Student: Which surface of the target, ribosome-binding factor A from a Clostridia bacterium, does this helical minibinder cover?

Target: MPNIDRVNSELQKHISEIIMHELRDPRLCGILTVIEVRTTNDLSYARVHVSYYGDEDKRKAVFDALKSSVNYIRRLLKTRVLLRNIPTLQIVEDTSAEYSVRISKIIDEATKNLKDDENI

Starting binder: SPLKMFEAFAEQQYQPAKSDPKELEELIRVYRIAKRFLKRAAKAKSKKEKRRLLRRMKRRLRKYRLKYARRLADFAVKQLRALINQ

Modelled complex:
Amino acid sequence: MPNIDRVNSELQKHISEIIMHELRDPRLCGILTVIEVRTTNDLSYARVHVSYYGDEDKRKAVFDALKSSVNYIRRLLKTRVLLRNIPTLQIVEDTSAEYSVRISKIIDEATKNLKDDENI
Amino acid sequence: SPLKMFEAFAEQQYQPAKSDPKELEELIRVYRIAKRFLKRAAKAKSKKEKRRLLRRMKRRLRKYRLKYARRLADFAVKQLRALINQ
Repeated sequence: MPNIDRVNSELQKHISEIIMHELRDPRLCGILTVIEVRTTNDLSYARVHVSYYGDEDKRKAVFDALKSSVNYIRRLLKTRVLLRNIPTLQIVEDTSAEYSVRISKIIDEATKNLKDDENI
Repeated sequence: SPLKMFEAFAEQQYQPAKSDPKELEELIRVYRIAKRFLKRAAKAKSKKEKRRLLRRMKRRLRKYRLKYARRLADFAVKQLRALINQ
């Protein structure tokens, strides 16, 4: 049996690719980032935390479009991940400033000890 | 802002990349290089200088071929072109 952390990681990766490349709803715009997936141990449900960068006056329409796409996303997952059950997906809007602001800082901190390949 | 758009896109690529050390290493290198070029381009006074920065950035990023790093590099090119055309 795969552990739940591996299930969450696989779902995050595949759901991210689907959101980036497979959804055609014209309300979708901006950058949607799958921050985290939390799946129940019995694989019945998965909470998918998504952040949005773009025009704030479009945020509601973007998340309405994403939520209307969950059954389509789940159908695509059935052909892309090897799990005994593909969970029902719940989109959770991530509005936390700490996630949005922190990620560029995390990348910057990870690079402090790396050598540059070339000078700019 | 093209720089903020680049940072958001980098975060988008970071999340699936972080579980693969080789993907993450190239992504971080592309991020550092492209961010420096985008910052310089945002401060540049002429379109001619911005175009020179674009050509140099493309050359520096050509060797990074793993999926997430390549996506970020191509997006950086798009953002620098946006700075040229503003």

Tutor: It covers an early helix, neighboring strands, and the C-terminal helix and tail. All structures and binding outcomes here are computed estimates, not measurements. Each variant is compared with the parent sequence, the best design so far.

Student: Binder Arg32 touches target Thr111 and forms a salt bridge with Asp116. What does glutamate in its place do?

Tutor: Predicted affinity is about the same, so the parent stays. Glutamate contacts target Ile107 and hydrogen-bonds to Thr111, perhaps offsetting the loss of that bridge and another between binder Arg29 and target Asp117.

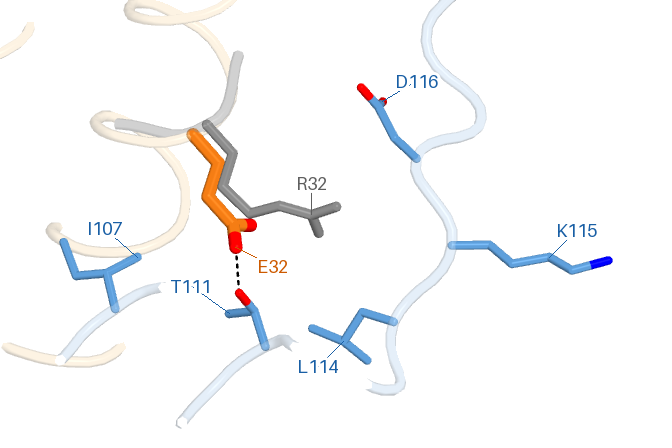
Glutamate (orange) in place of Arg32 (gray), with target residues including Ile107, Thr111 and Asp116 in blue. These views use one predicted model apiece and draw its polar contacts as dashes; the description keeps to bonds found in a majority of the models.

Student: And glutamine in place of Glu7, which has no steady contact from the binder's first helix?

Tutor: Predicted binding hardly changes. Glutamine only grazes target Ile103 and Ser104, probably too lightly to matter.

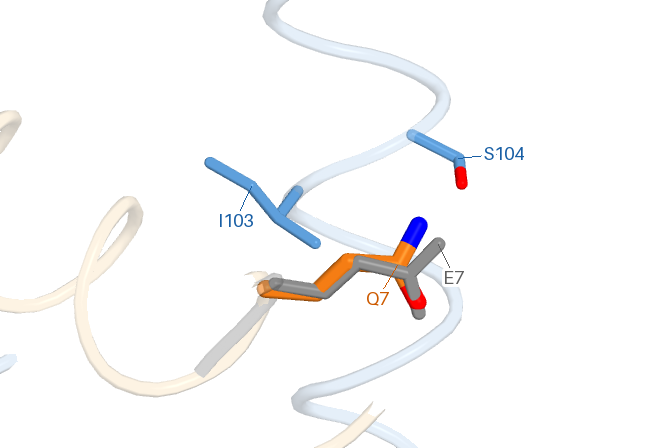
Glutamine in place of Glu7, with target Ile103 and Ser104.

Student: What about tyrosine in place of Lys18, which just brushes target Gln12?

Tutor: Predicted affinity decreases sharply. Tyrosine finds no steady partner, and binder Arg29 and Arg32 lose their salt bridges. The local contacts don't explain why.

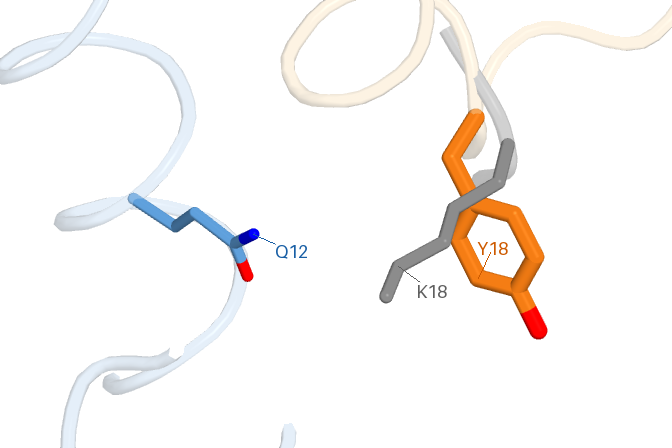
Tyrosine in place of Lys18, with target Gln12.

Student: In the binder's second helix, Phe37 rests against target Ile120. How does tyrosine in its place fare?

Tutor: It is predicted to bind about equally well. The ring still meets Ile120, so the added hydroxyl seems to matter little.

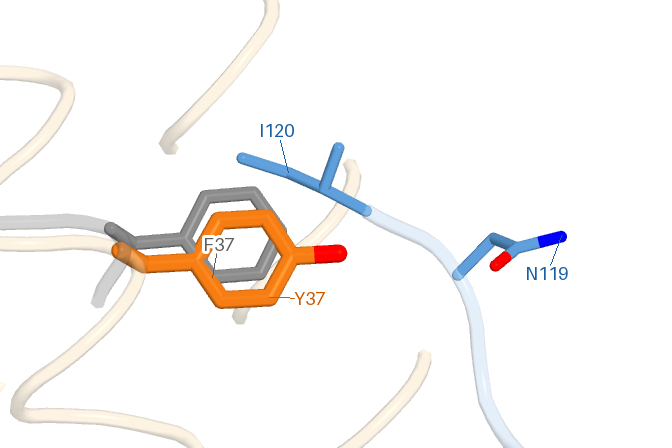
Tyrosine in place of Phe37, with target Asn119 and Ile120.

Student: Tyr68, in the binder's fourth helix, lightly touches target Lys13 and Glu17. What if glutamine takes its place?

Tutor: That variant is a poorer predicted binder. Glutamine grazes only Glu17, and binder Pro16 loses contact with target Lys13. The ring may help seat this region.

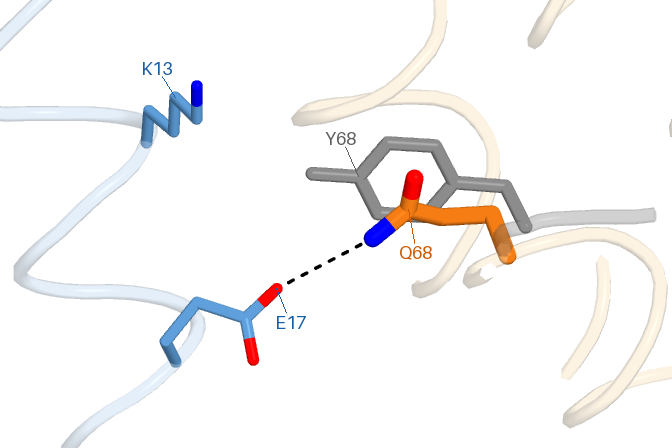
Glutamine in place of Tyr68, with target Lys13 and Glu17.

Student: And histidine in place of that same Tyr68?

Tutor: Predicted affinity holds level, and tyrosine stays. Histidine also grazes only Glu17, which suggests that its aromatic ring supplies something glutamine lacks.

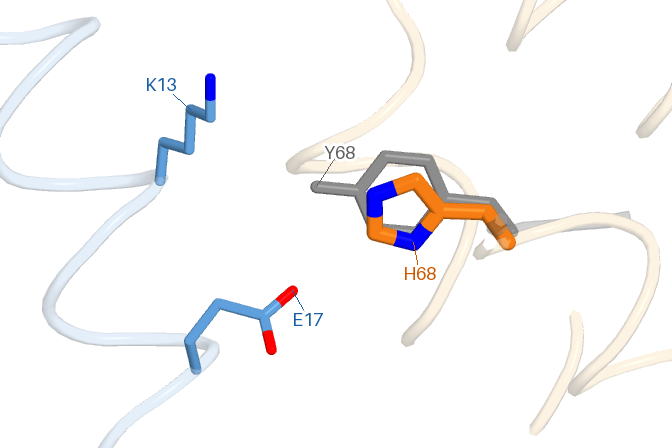
Histidine in place of Tyr68, with target Lys13 and Glu17.

Student: What about glutamine in place of Phe37, the ring against target Ile120?

Tutor: There is little change in predicted binding. Glutamine makes no steady contact, so the ring's contact with the tail appears dispensable.

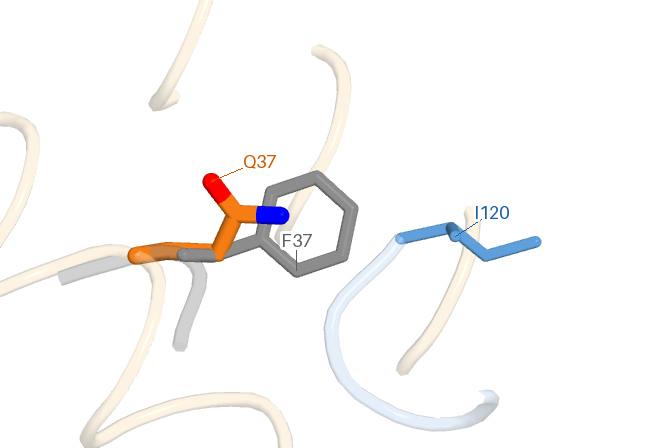
Glutamine in place of Phe37, with target Ile120.

Student: Binder Gln12 lies against target Met20 and Ile31 and hydrogen-bonds to the Leu32 backbone. What happens with lysine in its place?

Tutor: The substitution is predicted to destabilize the complex greatly. Lysine keeps those contacts, though binder Arg29 loses its salt bridge. Burying a charge among hydrophobic side chains is a plausible cost.

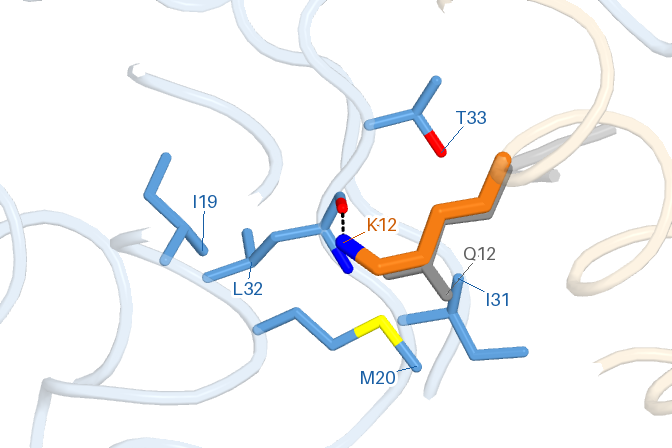
Lysine in place of binder Gln12, with target Met20, Ile31 and Leu32.

Student: Arg60, in the binder's third helix, pairs with target Glu118 and hydrogen-bonds to the Asn119 backbone. How about histidine in its place?

Tutor: Predicted affinity increases, and this becomes the parent sequence. Histidine has no steady target contact, so the contacts leave the gain unexplained.

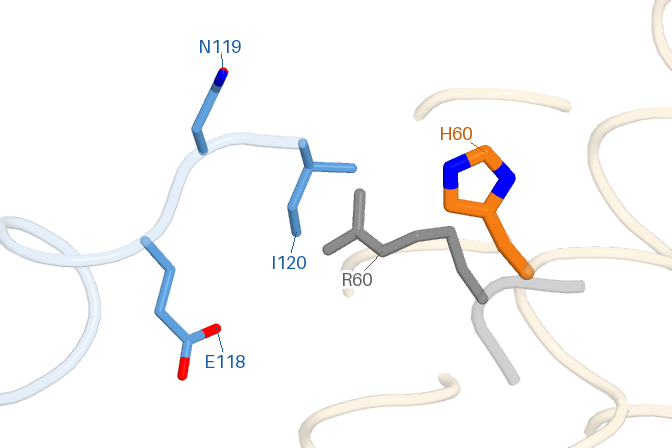
Histidine in place of Arg60, with target Glu118, Asn119 and Ile120.

Student: What of phenylalanine in place of Gln13, which skims target Met20?

Tutor: It is a far poorer predicted binder. No reliable bound arrangement emerges, so there are no new contacts to read. The ring may be too bulky here.

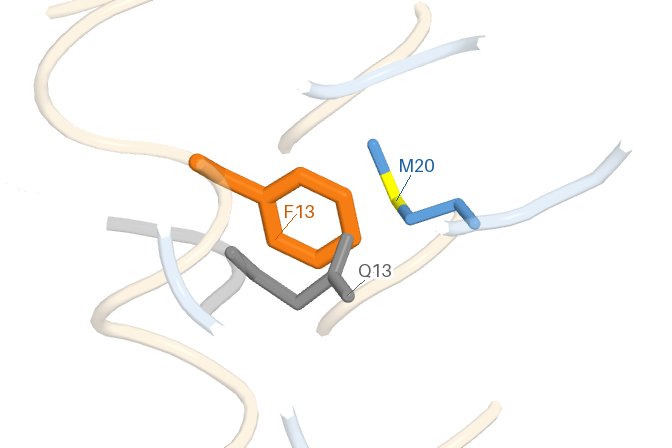
Phenylalanine in place of Gln13, with target Met20.

Student: And tyrosine in place of Lys4, which leans on target Tyr53?

Tutor: This variant is predicted to bind more weakly. The new ring also meets Tyr53, so the contacts offer no clear reason.

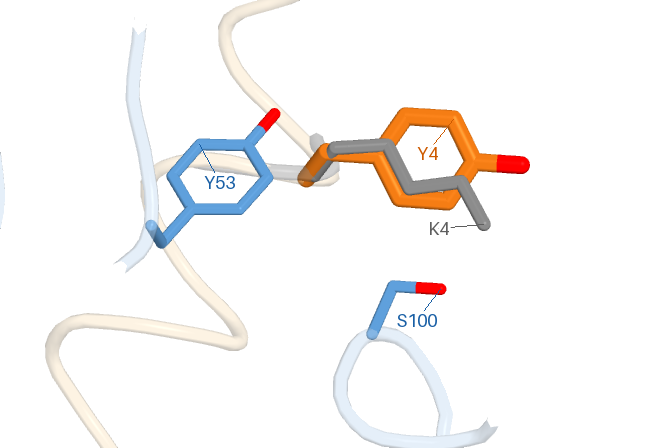
Tyrosine in place of Lys4, with target Tyr53 and Ser100.

Student: In the current parent, Tyr68 hydrogen-bonds to target Glu17. What does leucine in its place do?

Tutor: Predicted affinity decreases steeply. Leucine merely brushes Glu17 and cannot make that bond. Taken with glutamine and histidine, this suggests a preference for a ring that also has a polar group.

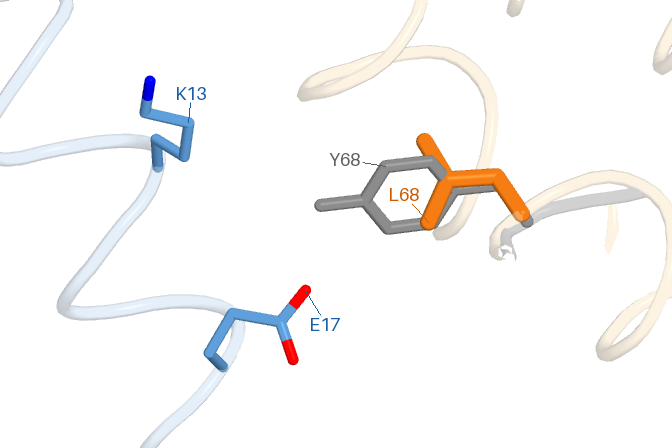
Leucine in place of Tyr68, with target Lys13 and Glu17.

Student: How about arginine in place of Gln13, at the edge of target Met20?

Tutor: It is predicted to bind much more weakly. Arginine still skims Met20, but binder Arg71 loses its salt bridge to target Glu17. Like phenylalanine, it may crowd a space that fits glutamine.

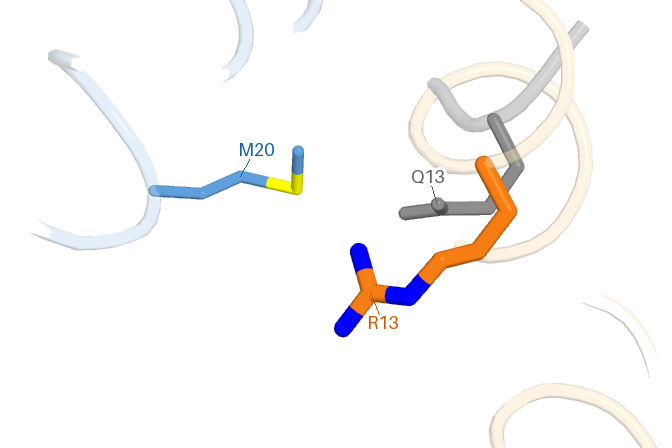
Arginine in place of Gln13, with target Met20.

Student: Binder Gln15 hydrogen-bonds to target Gln12. What happens with phenylalanine in its place?

Tutor: This is predicted to stabilize the complex, and it is carried forward. The ring lies against target Thr33 and Ile35, while binder Glu7 and Pro16 gain contacts with target Ile103 and Ser16, respectively. Covering nonpolar strand surface probably repays the lost hydrogen bond.

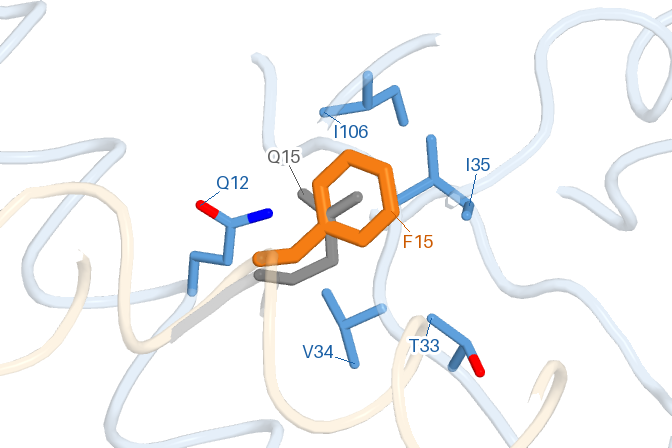
Phenylalanine in place of Gln15, with target Gln12, Thr33 and Ile35.

Student: And methionine in place of Tyr14, which sits against target Ile103 and Ile106?

Tutor: Predicted affinity decreases. Methionine reaches both isoleucines, but binder Glu7 loses its contact with Ile103. A flexible chain may cover them less well than a rigid ring.

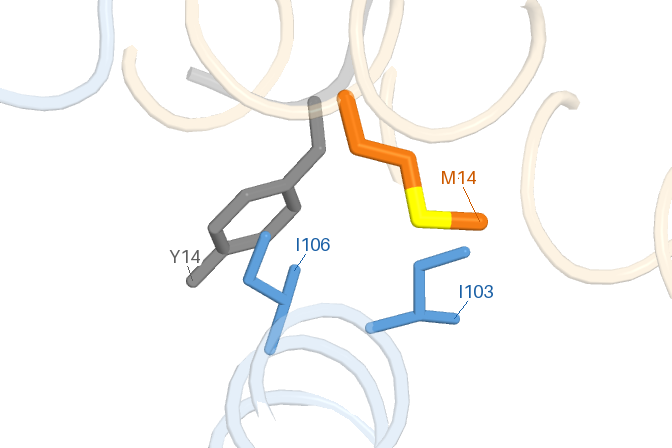
Methionine in place of Tyr14, with target Ile103 and Ile106.

Student: What about threonine in place of Phe9, which contacts target Ile31?

Tutor: That gives a much poorer predicted binder, with no dependable placement on the target. Small, polar threonine probably leaves a hydrophobic gap, and it is also less suited to a helix.

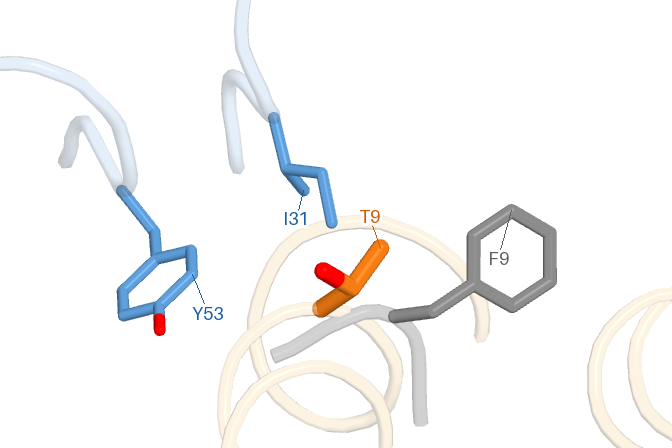
Threonine in place of Phe9, laid onto the parent's pose, with target Ile31 and Tyr53.

Student: Binder Met5 touches target Ile31 and Tyr53. How does tryptophan in its place fare?

Tutor: The variant is predicted to bind more tightly and becomes the parent sequence. Tryptophan keeps both contacts and adds target Gly30 and Gly54. Glycines leave backbone exposed for a broad ring to cover, which may outweigh some contacts lost at target Ile103 and Ile107.

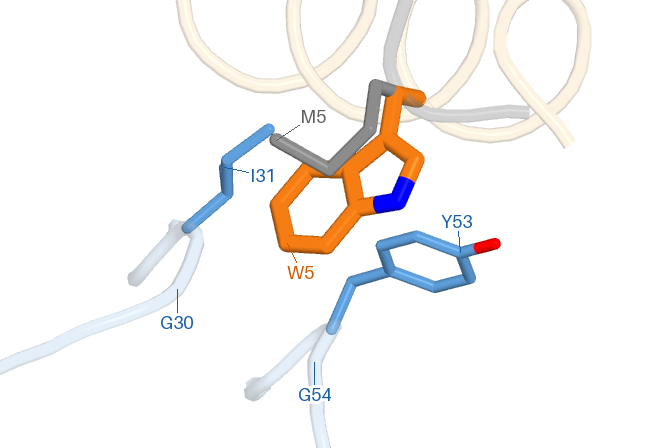
Tryptophan in place of Met5, with target Gly30, Ile31, Tyr53 and Gly54.

Student: And lysine in place of Arg32, which still meets target Thr111 and Asp116?

Tutor: Predicted affinity is essentially unchanged, so arginine stays. Lysine preserves the Thr111 contact and the salt bridge, so either positive side chain seems to serve.

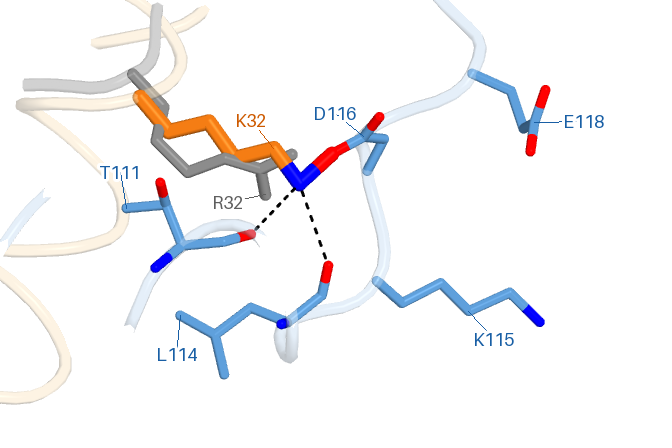
Lysine in place of Arg32, with target Thr111 and Asp116.

Student: Which design comes out best overall?

Tutor: The one with tryptophan in place of Met5, phenylalanine in place of Gln15 and histidine in place of Arg60. It is a far better predicted binder than the start, with a confidently modelled interface.

Final binder: SPLKWFEAFAEQQYFPAKSDPKELEELIRVYRIAKRFLKRAAKAKSKKEKRRLLRRMKRHLRKYRLKYARRLADFAVKQLRALINQ

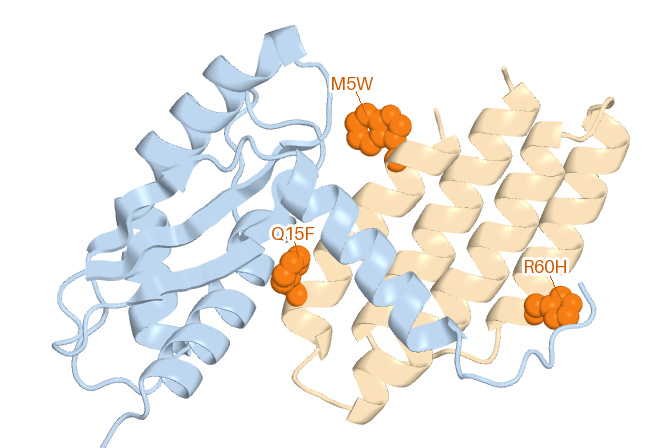
The final complex, with the target pale blue, the binder pale orange and the substituted side chains as orange spheres.

Student: So what does this target want from a binder?

Tutor: The predictions favor aromatic side chains along the binder's first helix: Trp5 and Phe9 around target Ile31, Phe15 on Thr33 and Ile35, and Tyr14 on Ile103. Among them, they favor neutral glutamine at binder position 12, bonded to the target's Leu32 backbone, and at position 13. Target Glu17 is met by binder Lys67, Arg71 and a polar ring at position 68.

The binder's second helix follows the target's C-terminal helix and tail, where binder positions 32 and 37 tolerate change, and the salt bridge from position 60 appears unnecessary. For predicted affinity, avoid lysine at binder position 12, bulkier residues at 13, threonine at 9, methionine at 14, leucine or glutamine at 68, and tyrosine in place of Lys4 or Lys18.